# Substitutions in a minibinder against an McjB C-terminal domain protein

The starting design was a helical minibinder of 74 residues, modeled against a microcin J25-processing protein McjB C-terminal domain-containing protein from Longimonas.

Target sequence: MALFNRLYSLARVAWHVPWRRRRALAQALVAVPLAWAALRLVPFQRVVQASAPQPRRTADERELGRRVWAGAVVSHALFPRRPCLPQSLATRYLLARAGCPTALRIGVQRRGAGLAAHAWLERDGVPITDPDGPTSFAPLQAPSAL

Starting design: DDEFEEILEEFYNEMKEEDGIEEFDESFREFFEARMREQFLLTKELGMSREERRREMRREFEEFRRRLKEVLNR

A model of the two together, with the target as the first chain:
Amino acid sequence: MALFNRLYSLARVAWHVPWRRRRALAQALVAVPLAWAALRLVPFQRVVQASAPQPRRTADERELGRRVWAGAVVSHALFPRRPCLPQSLATRYLLARAGCPTALRIGVQRRGAGLAAHAWLERDGVPITDPDGPTSFAPLQAPSAL
Amino acid sequence: DDEFEEILEEFYNEMKEEDGIEEFDESFREFFEARMREQFLLTKELGMSREERRREMRREFEEFRRRLKEVLNR
């Protein structure tokens, strides 16, 4: 039931945004679940490599923002705890196809007596999917750079 | 697979007992399990026996733990 409510909310968002944002949402609706499934079925390194296809065109700056937004919105709609690794991988793929290769970063931090991790994307060394998060996370290991 | 889940539970318990980590946020579980699953799938692809697979999984976990300690202690 909670999933259907989140999907309904996503449909409401899609109805009120420009067509280019709706197209980005549609692309993310395919890419995010595929990234999630691939991480369960395919070795991690191969998924990381597949999320960085060679760009076929020059960067479109306005499209980059739409795809980052779509990746986040769709991930939140599909998963209540919003898994950051599938979101980052799917978004990385969509950005690369829009002409913006990015670097995947994974970091860890202590949270009280527990441990948390976060995955995010950087463009030219600047975080683009979580501008406030990387400063609190110690980089654990990054896949090979683009 | 029940074998993979058994191995994961063992590794989580070791981190709790030996490294003093009482809880694992879902974000960490997502990443750690993806890394361990990568090794598990590789051992299956290579046709390793159950004993060989557990040995390779242990080796990968110890390397991950070593790096984790280095990062968290900085």

The binder loop containing Glu22, Glu23 and Asp25 formed backbone hydrogen bonds with target Ala113 and Leu115. The binder's second helix ran from target Arg81 and Ala117, past Leu85, to Pro43 and Phe44, while its third helix covered target Val108, Leu115 and Leu140.

All structures and effects on binding described here were computed, and none was tested experimentally. Each variant was made from the working design, meaning the best design up to that point.

## 1. Binder position 31

Tyrosine in place of Phe31 was expected to help. The ring kept its contacts with target Ile106 and Leu140 and also reached Phe44, suggesting that the slightly longer aromatic side chain filled this hydrophobic patch better. Elsewhere, binder Glu45 gained a salt bridge with target Arg46, and binder Arg35 lost its hydrogen bond to target Gln141. Tyr31 was carried forward.

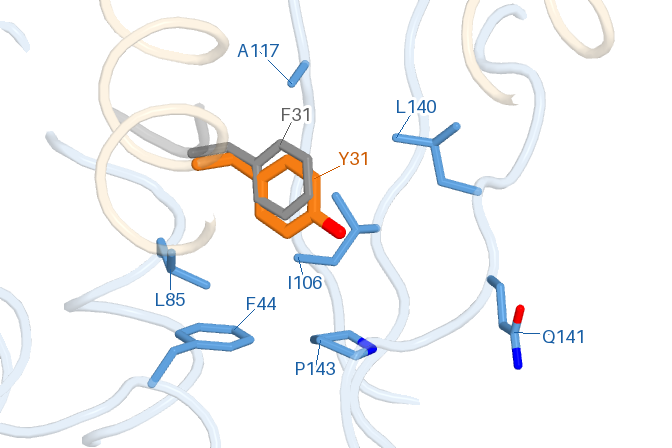
Tyrosine (orange) in place of binder Phe31 (gray), with target residues including Phe44, Ile106 and Leu140 in blue. The close-ups each come from a single predicted structure, whose polar contacts are dashed; the description keeps to bonds found in a majority of the models.

## 2. Binder positions 26 and 38

Aspartate in place of Glu26 and serine in place of Glu38 were together expected to help. Asp26 formed a salt bridge with target Arg81, which Glu26 had only grazed in the working design. Ser38 stayed against target Pro43 and Phe44, hydrogen bonding to the backbone of Phe44 instead of Gln45.

The smaller serine may have let the helix settle closer, since binder Leu41 now met the target's own Leu41 and binder Leu42 met target Pro43. Neither substitution was tested alone, and both entered the working design.

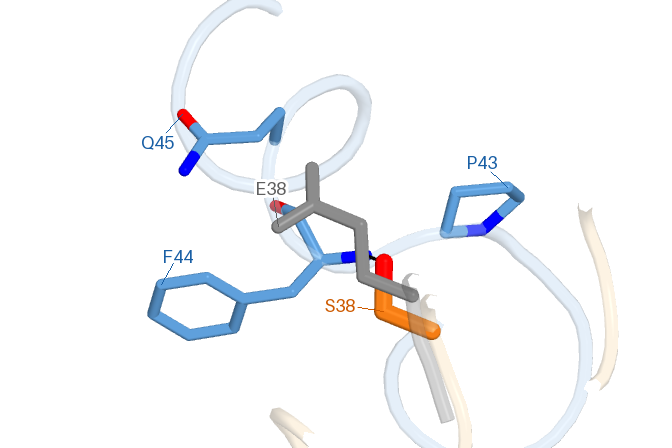
Serine in place of binder Glu38, beside target Pro43, Phe44 and Gln45.

## 3. Binder positions 31 and 41

Phenylalanine in place of Tyr31, with glutamate in place of Leu41, was expected to hurt greatly. The variant could not be placed reliably on the target. It undid the earlier tyrosine substitution and put a charge where leucine had lain against target Leu41, Val42 and Pro43. Burying a carboxylate on that nonpolar surface was probably costly, although its share of the loss was not isolated. The variant was discarded.

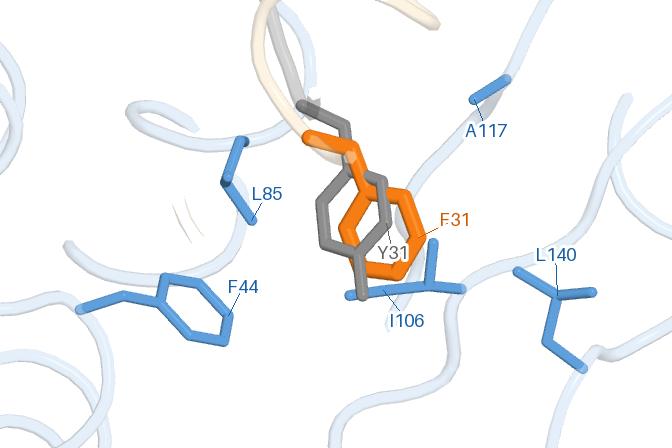
Phenylalanine in place of binder Tyr31, with target Phe44, Leu85, Ile106 and Leu140.

## 4. Binder positions 30, 64 and 68

Valine in place of Glu30, methionine in place of Phe64 and phenylalanine in place of Leu68 were expected to make little difference overall. Val30 still touched target Leu85 but could not make glutamate's hydrogen bonds to the backbone of target Cys84 and Leu85. Met64 lost a marginal contact with target Leu140, while Phe68 kept target Val108 and exchanged Leu115 for Leu140. Gains and losses may have canceled, and the working design was retained.

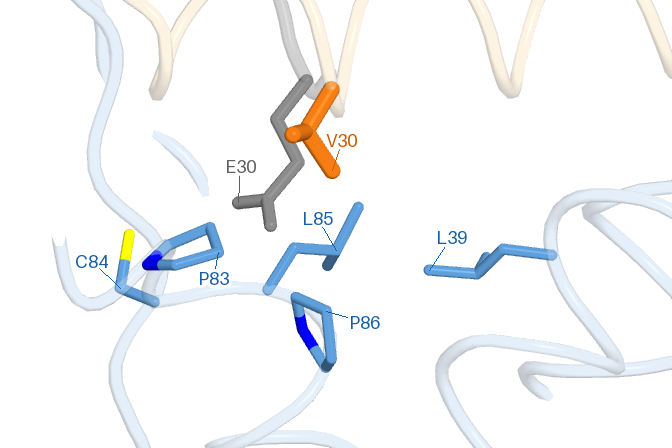
Valine in place of binder Glu30, near target Pro83, Cys84, Leu85 and Pro86.

## 5. Binder position 74

Glutamine in place of Arg74 was expected neither to help nor to hurt. Neither side chain made a lasting contact with the target from the binder's C-terminus, which probably explained why removing the charge mattered so little. Arg74 was kept.

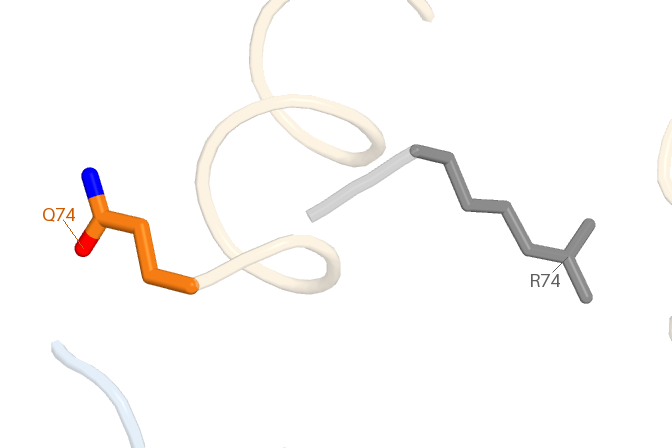
Glutamine in place of binder Arg74, with the old binder laid onto the new pose and no target residue near enough to draw.

## 6. Binder positions 25, 27 and 38

This variant combined valine in place of Asp25, arginine in place of Ser27 and glutamine in place of Ser38, and was expected to hurt severely. No dependable bound arrangement emerged. In the working design, Asp25 had paired with the backbone of target Leu115, while Ser27 and Ser38 had hydrogen bonded to the backbone of target Ala117 and Phe44, respectively. Longer side chains may have crowded the serine sites, but no single substitution could be blamed. None was adopted.

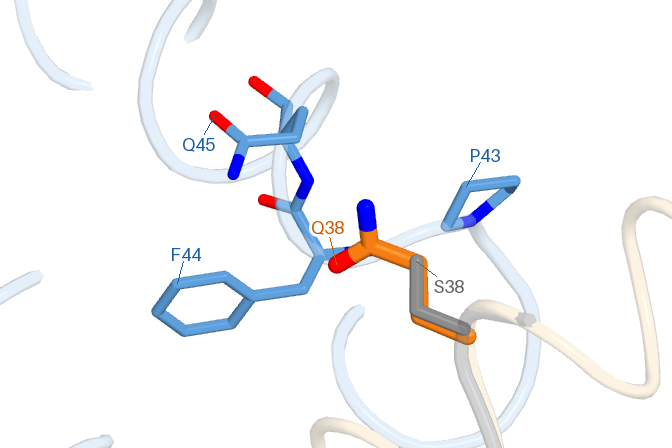
Glutamine in place of binder Ser38, with the variant laid onto the earlier design's pose beside target Pro43, Phe44 and Gln45.

## 7. Binder position 45

Arginine in place of Glu45 was expected to hurt. The salt bridge with target Arg46 gave way to a close approach of positive charges, making repulsion a likely cause. Binder Ser27 also lost its hold on target Ala117, and binder Leu42 left target Pro43, which suggested a disturbance along the second helix. The working design kept Glu45.

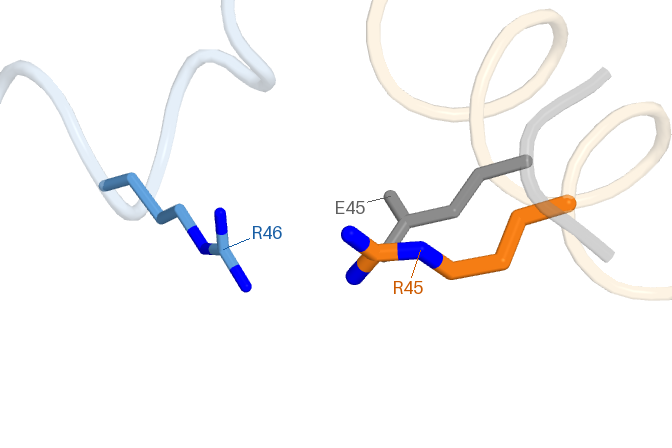
Arginine in place of binder Glu45, next to target Arg46.

## 8. Binder position 23

With aspartate in place of Glu23, essentially no change in binding was expected. This loop residue hydrogen bonded to target Leu115 through its backbone both before and after, so the length of its acidic side chain appeared unimportant. The substitution was not carried forward.

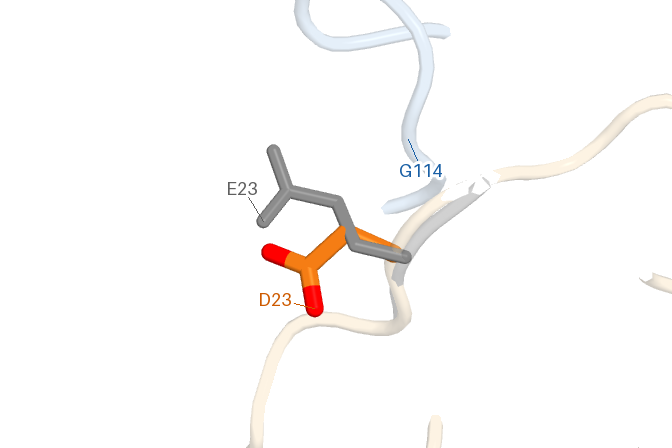
Aspartate in place of binder Glu23, near target Gly114.

## 9. Binder positions 25, 37 and 45

Glutamate in place of Asp25, asparagine in place of Arg37 and aspartate in place of Glu45 were jointly expected to hurt. Glu25 kept its backbone bond and added a salt bridge with target Arg111. Asn37 hydrogen bonded to the backbone of target Leu39 and Arg40, where arginine had simply rested against Arg40.

However, the shorter Asp45 scarcely reached target Arg46, and binder Ile21 lost contact with target Gly114. The broken salt bridge may have outweighed the new bonds, consistent with variant 7, though it was not isolated here. The variant was set aside.

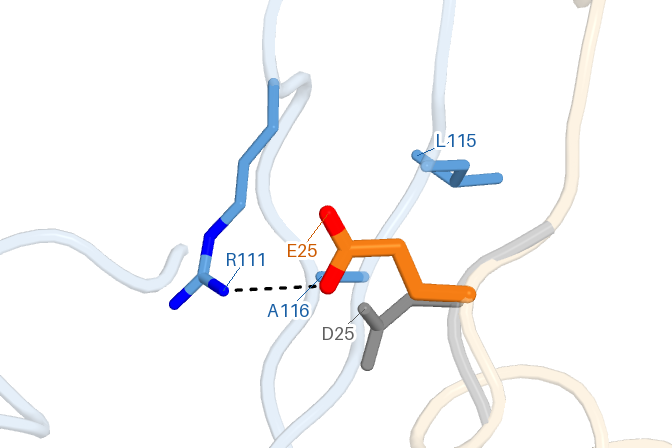
Glutamate in place of binder Asp25, with target Arg111, Leu115 and Ala116.

## 10. Binder positions 27, 35 and 71

Aspartate in place of Ser27, leucine in place of Arg35 and alanine in place of Val71 were jointly expected to help. Asp27 hydrogen bonded to the backbone of target Cys84 instead of Ala117, and binder Asp25 took up a bond to target Ala117. Leu35 offered target Phe44 a nonpolar neighbor where there had been a charged one. Ala71 kept target Leu140 but gave up Ala138 and Pro139.

Binder Glu30 also traded its hydrogen bonds to the target backbone for a salt bridge with target Arg40. The benefit could have come from the rearranged polar contacts or from a better nonpolar fit. All three substitutions entered the working design.

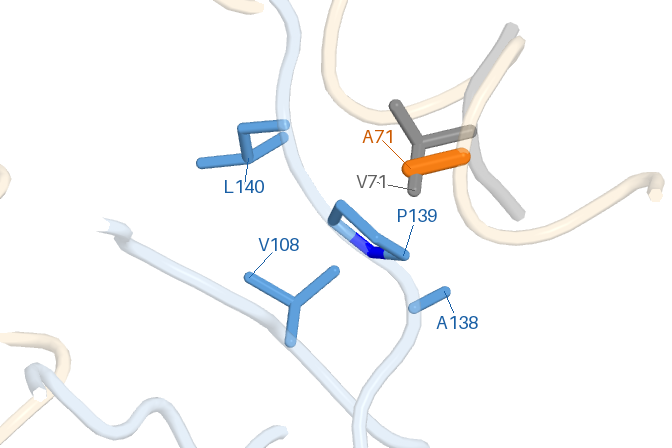
Alanine in place of binder Val71, with target Val108, Ala138, Pro139 and Leu140.

## 11. Binder positions 23, 38 and 45

A variant with isoleucine in place of Glu23, tryptophan in place of Ser38 and methionine in place of Glu45 was expected to hurt greatly. Ile23 kept its backbone pairing and extended it to target Ala113. Trp38, however, lost both contact and hydrogen bonding with target Phe44, and uncharged Met45 lost the salt bridge with target Arg46. Binder Phe28 also parted from target Val108 and Ala116. Added bulk and lost charge may together have unseated the second helix. The working design stood.

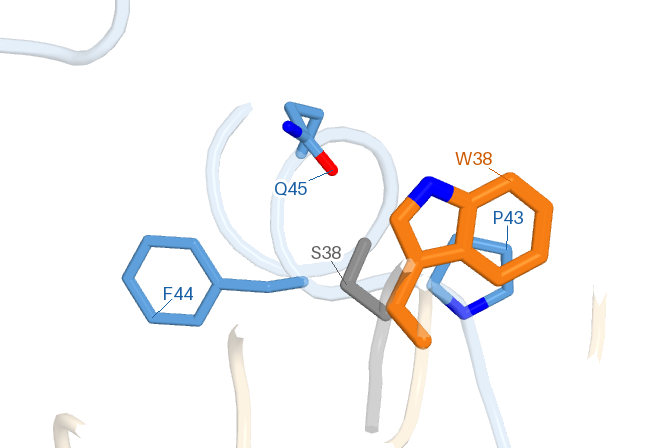
Tryptophan in place of binder Ser38, beside target Pro43, Phe44 and Gln45.

## 12. Binder position 46

Lysine in place of Leu46 was expected to be neutral. Unlike its neighbor Glu45, this position on the second helix did not engage the target consistently with either side chain, so the added charge presumably had little to act on. Leu46 stayed.

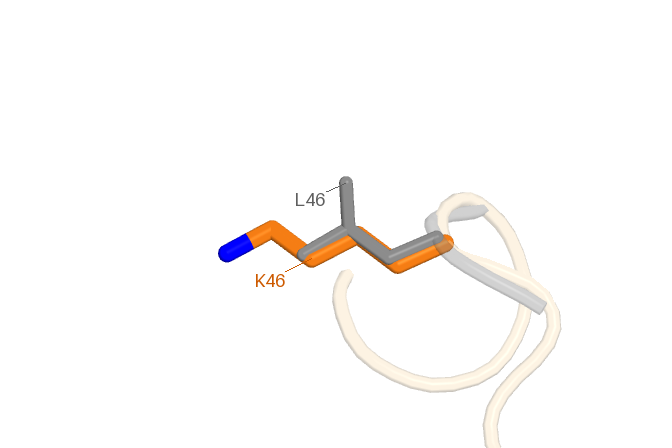
Lysine in place of binder Leu46, with no target residue close enough to show.

## 13. Binder positions 30, 31 and 67

Together, histidine in place of Glu30, arginine in place of Tyr31 and tryptophan in place of Arg67 were expected to hurt severely. The modeled placement was too uncertain to assign new contacts. Previously, Glu30 had paired with target Arg40, Tyr31 had sat among target Phe44, Leu85, Ile106 and Leu140, and Arg67 had hydrogen bonded to the backbone of target Gln141. A charge in the tyrosine's hydrophobic site was a plausible cause, though the other substitutions may have contributed. All were dropped.

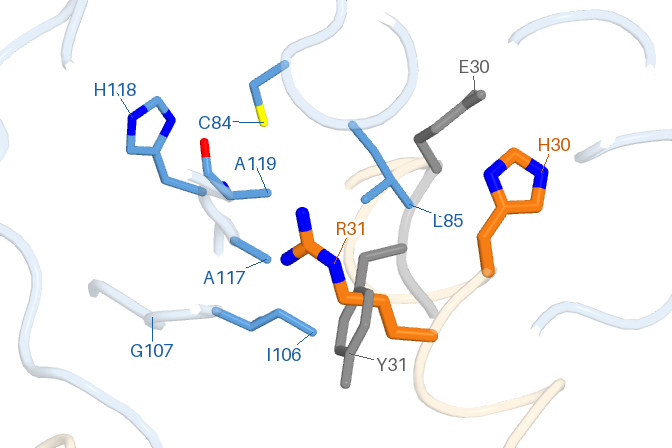
Arginine in place of binder Tyr31 and histidine in place of binder Glu30, near target Cys84, Leu85, Ile106 and Ala117.

## 14. Binder positions 34 and 38

Serine in place of Ala34, combined with methionine in place of Ser38, was expected to hurt a great deal. Position 34 only brushed the target with either residue. Met38 lay against target Pro43 and Gln45 but lost Phe44 and the hydrogen bond to its backbone, while binder Asp25 lost a salt bridge with target Arg111. Methionine's inability to replace the serine hydroxyl seemed the likelier cause, although a cost from Ser34 could not be excluded. Neither was kept.

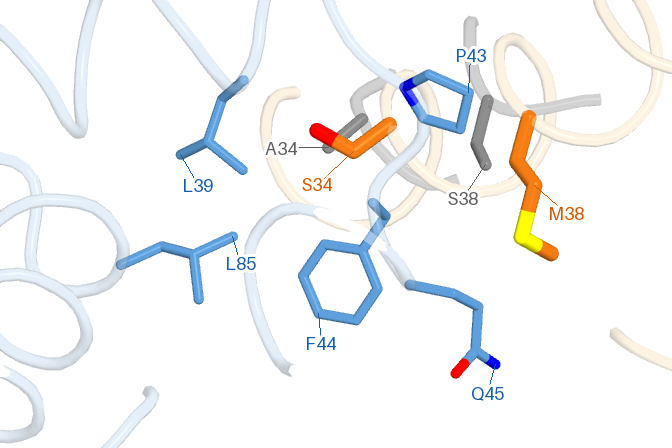
Methionine in place of binder Ser38 and serine in place of binder Ala34, with target Leu39, Pro43, Phe44, Gln45 and Leu85.

## 15. Binder positions 64 and 67

Isoleucine in place of Phe64 and lysine in place of Arg67 were expected to leave binding much as it was. Ile64 lost a faint contact with target Leu140. Lys67 only skimmed target Leu140 and Gln141, giving up arginine's hydrogen bond and its contact with target Pro143. The contacts did not explain why these losses were tolerated. The working design was unchanged.

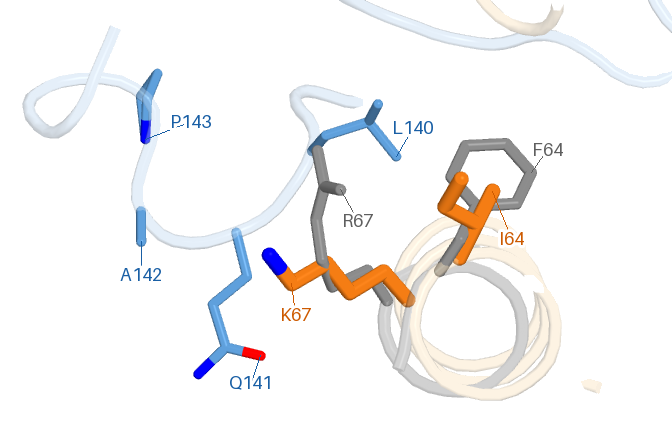
Lysine in place of binder Arg67 and isoleucine in place of binder Phe64, along target Leu140 to Pro143.

## 16. Binder position 39

For threonine in place of Gln39, no appreciable effect was expected. Although adjacent to binder Ser38, neither residue held a stable contact with the target, so the exchange probably left the interface undisturbed. Gln39 was retained.

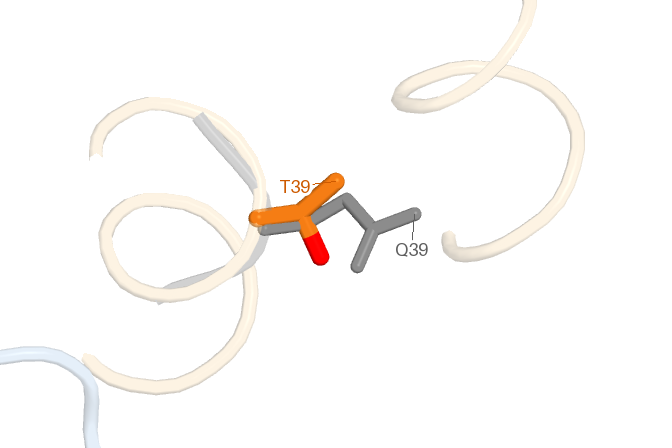
Threonine in place of binder Gln39, with no target residue near enough to appear.

## The final design and what the predictions favored

The best design was variant 10, which was predicted to bind far better than the starting design. It carried the new residues Asp26, Asp27, Tyr31, Leu35, Ser38 and Ala71.

Final design: DDEFEEILEEFYNEMKEEDGIEEFDDDFREYFEALMRSQFLLTKELGMSREERRREMRREFEEFRRRLKEALNR

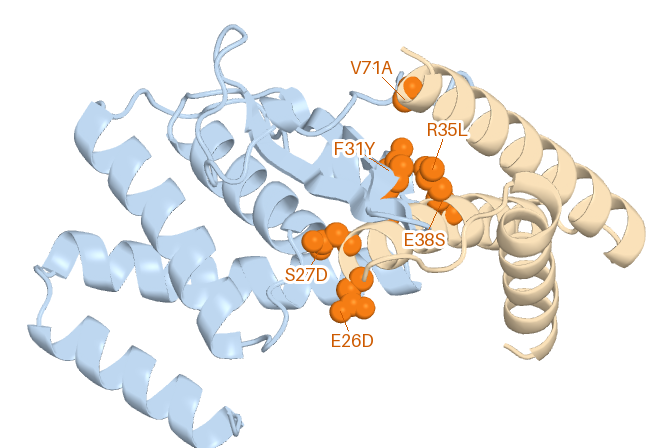
The whole final complex, with the target in pale blue, the binder in pale orange and side chains that differ from the start as orange spheres.

The predictions favored an aromatic and aliphatic center. Binder Tyr31, the only gain isolated by a single substitution, spanned target Phe44, Leu85, Ile106 and Leu140. Binder Phe28, Leu68 and Leu72 covered target Val108 and Leu115, and binder leucines 35, 41 and 42 lay along the target segment around Pro43 and Phe44.

Around that center, the favored design paired its loop backbone with target Ala113 and Leu115 and used short polar side chains, Asp27 and Ser38, to hydrogen bond to the target backbone. Binder Asp25, Asp26, Glu30 and Glu45 met target Arg111, Arg81, Arg40 and Arg46, respectively, with position 45 apparently needing glutamate's reach as well as its charge. Binder positions 23, 39, 46, 64 and 74 each accepted a change with little predicted effect.

The clearest thing to avoid was a positive charge at binder position 45. On the less direct evidence of combined substitutions, the predictions also favored keeping charge out of binder positions 31 and 41, and keeping position 38 small and able to hydrogen bond.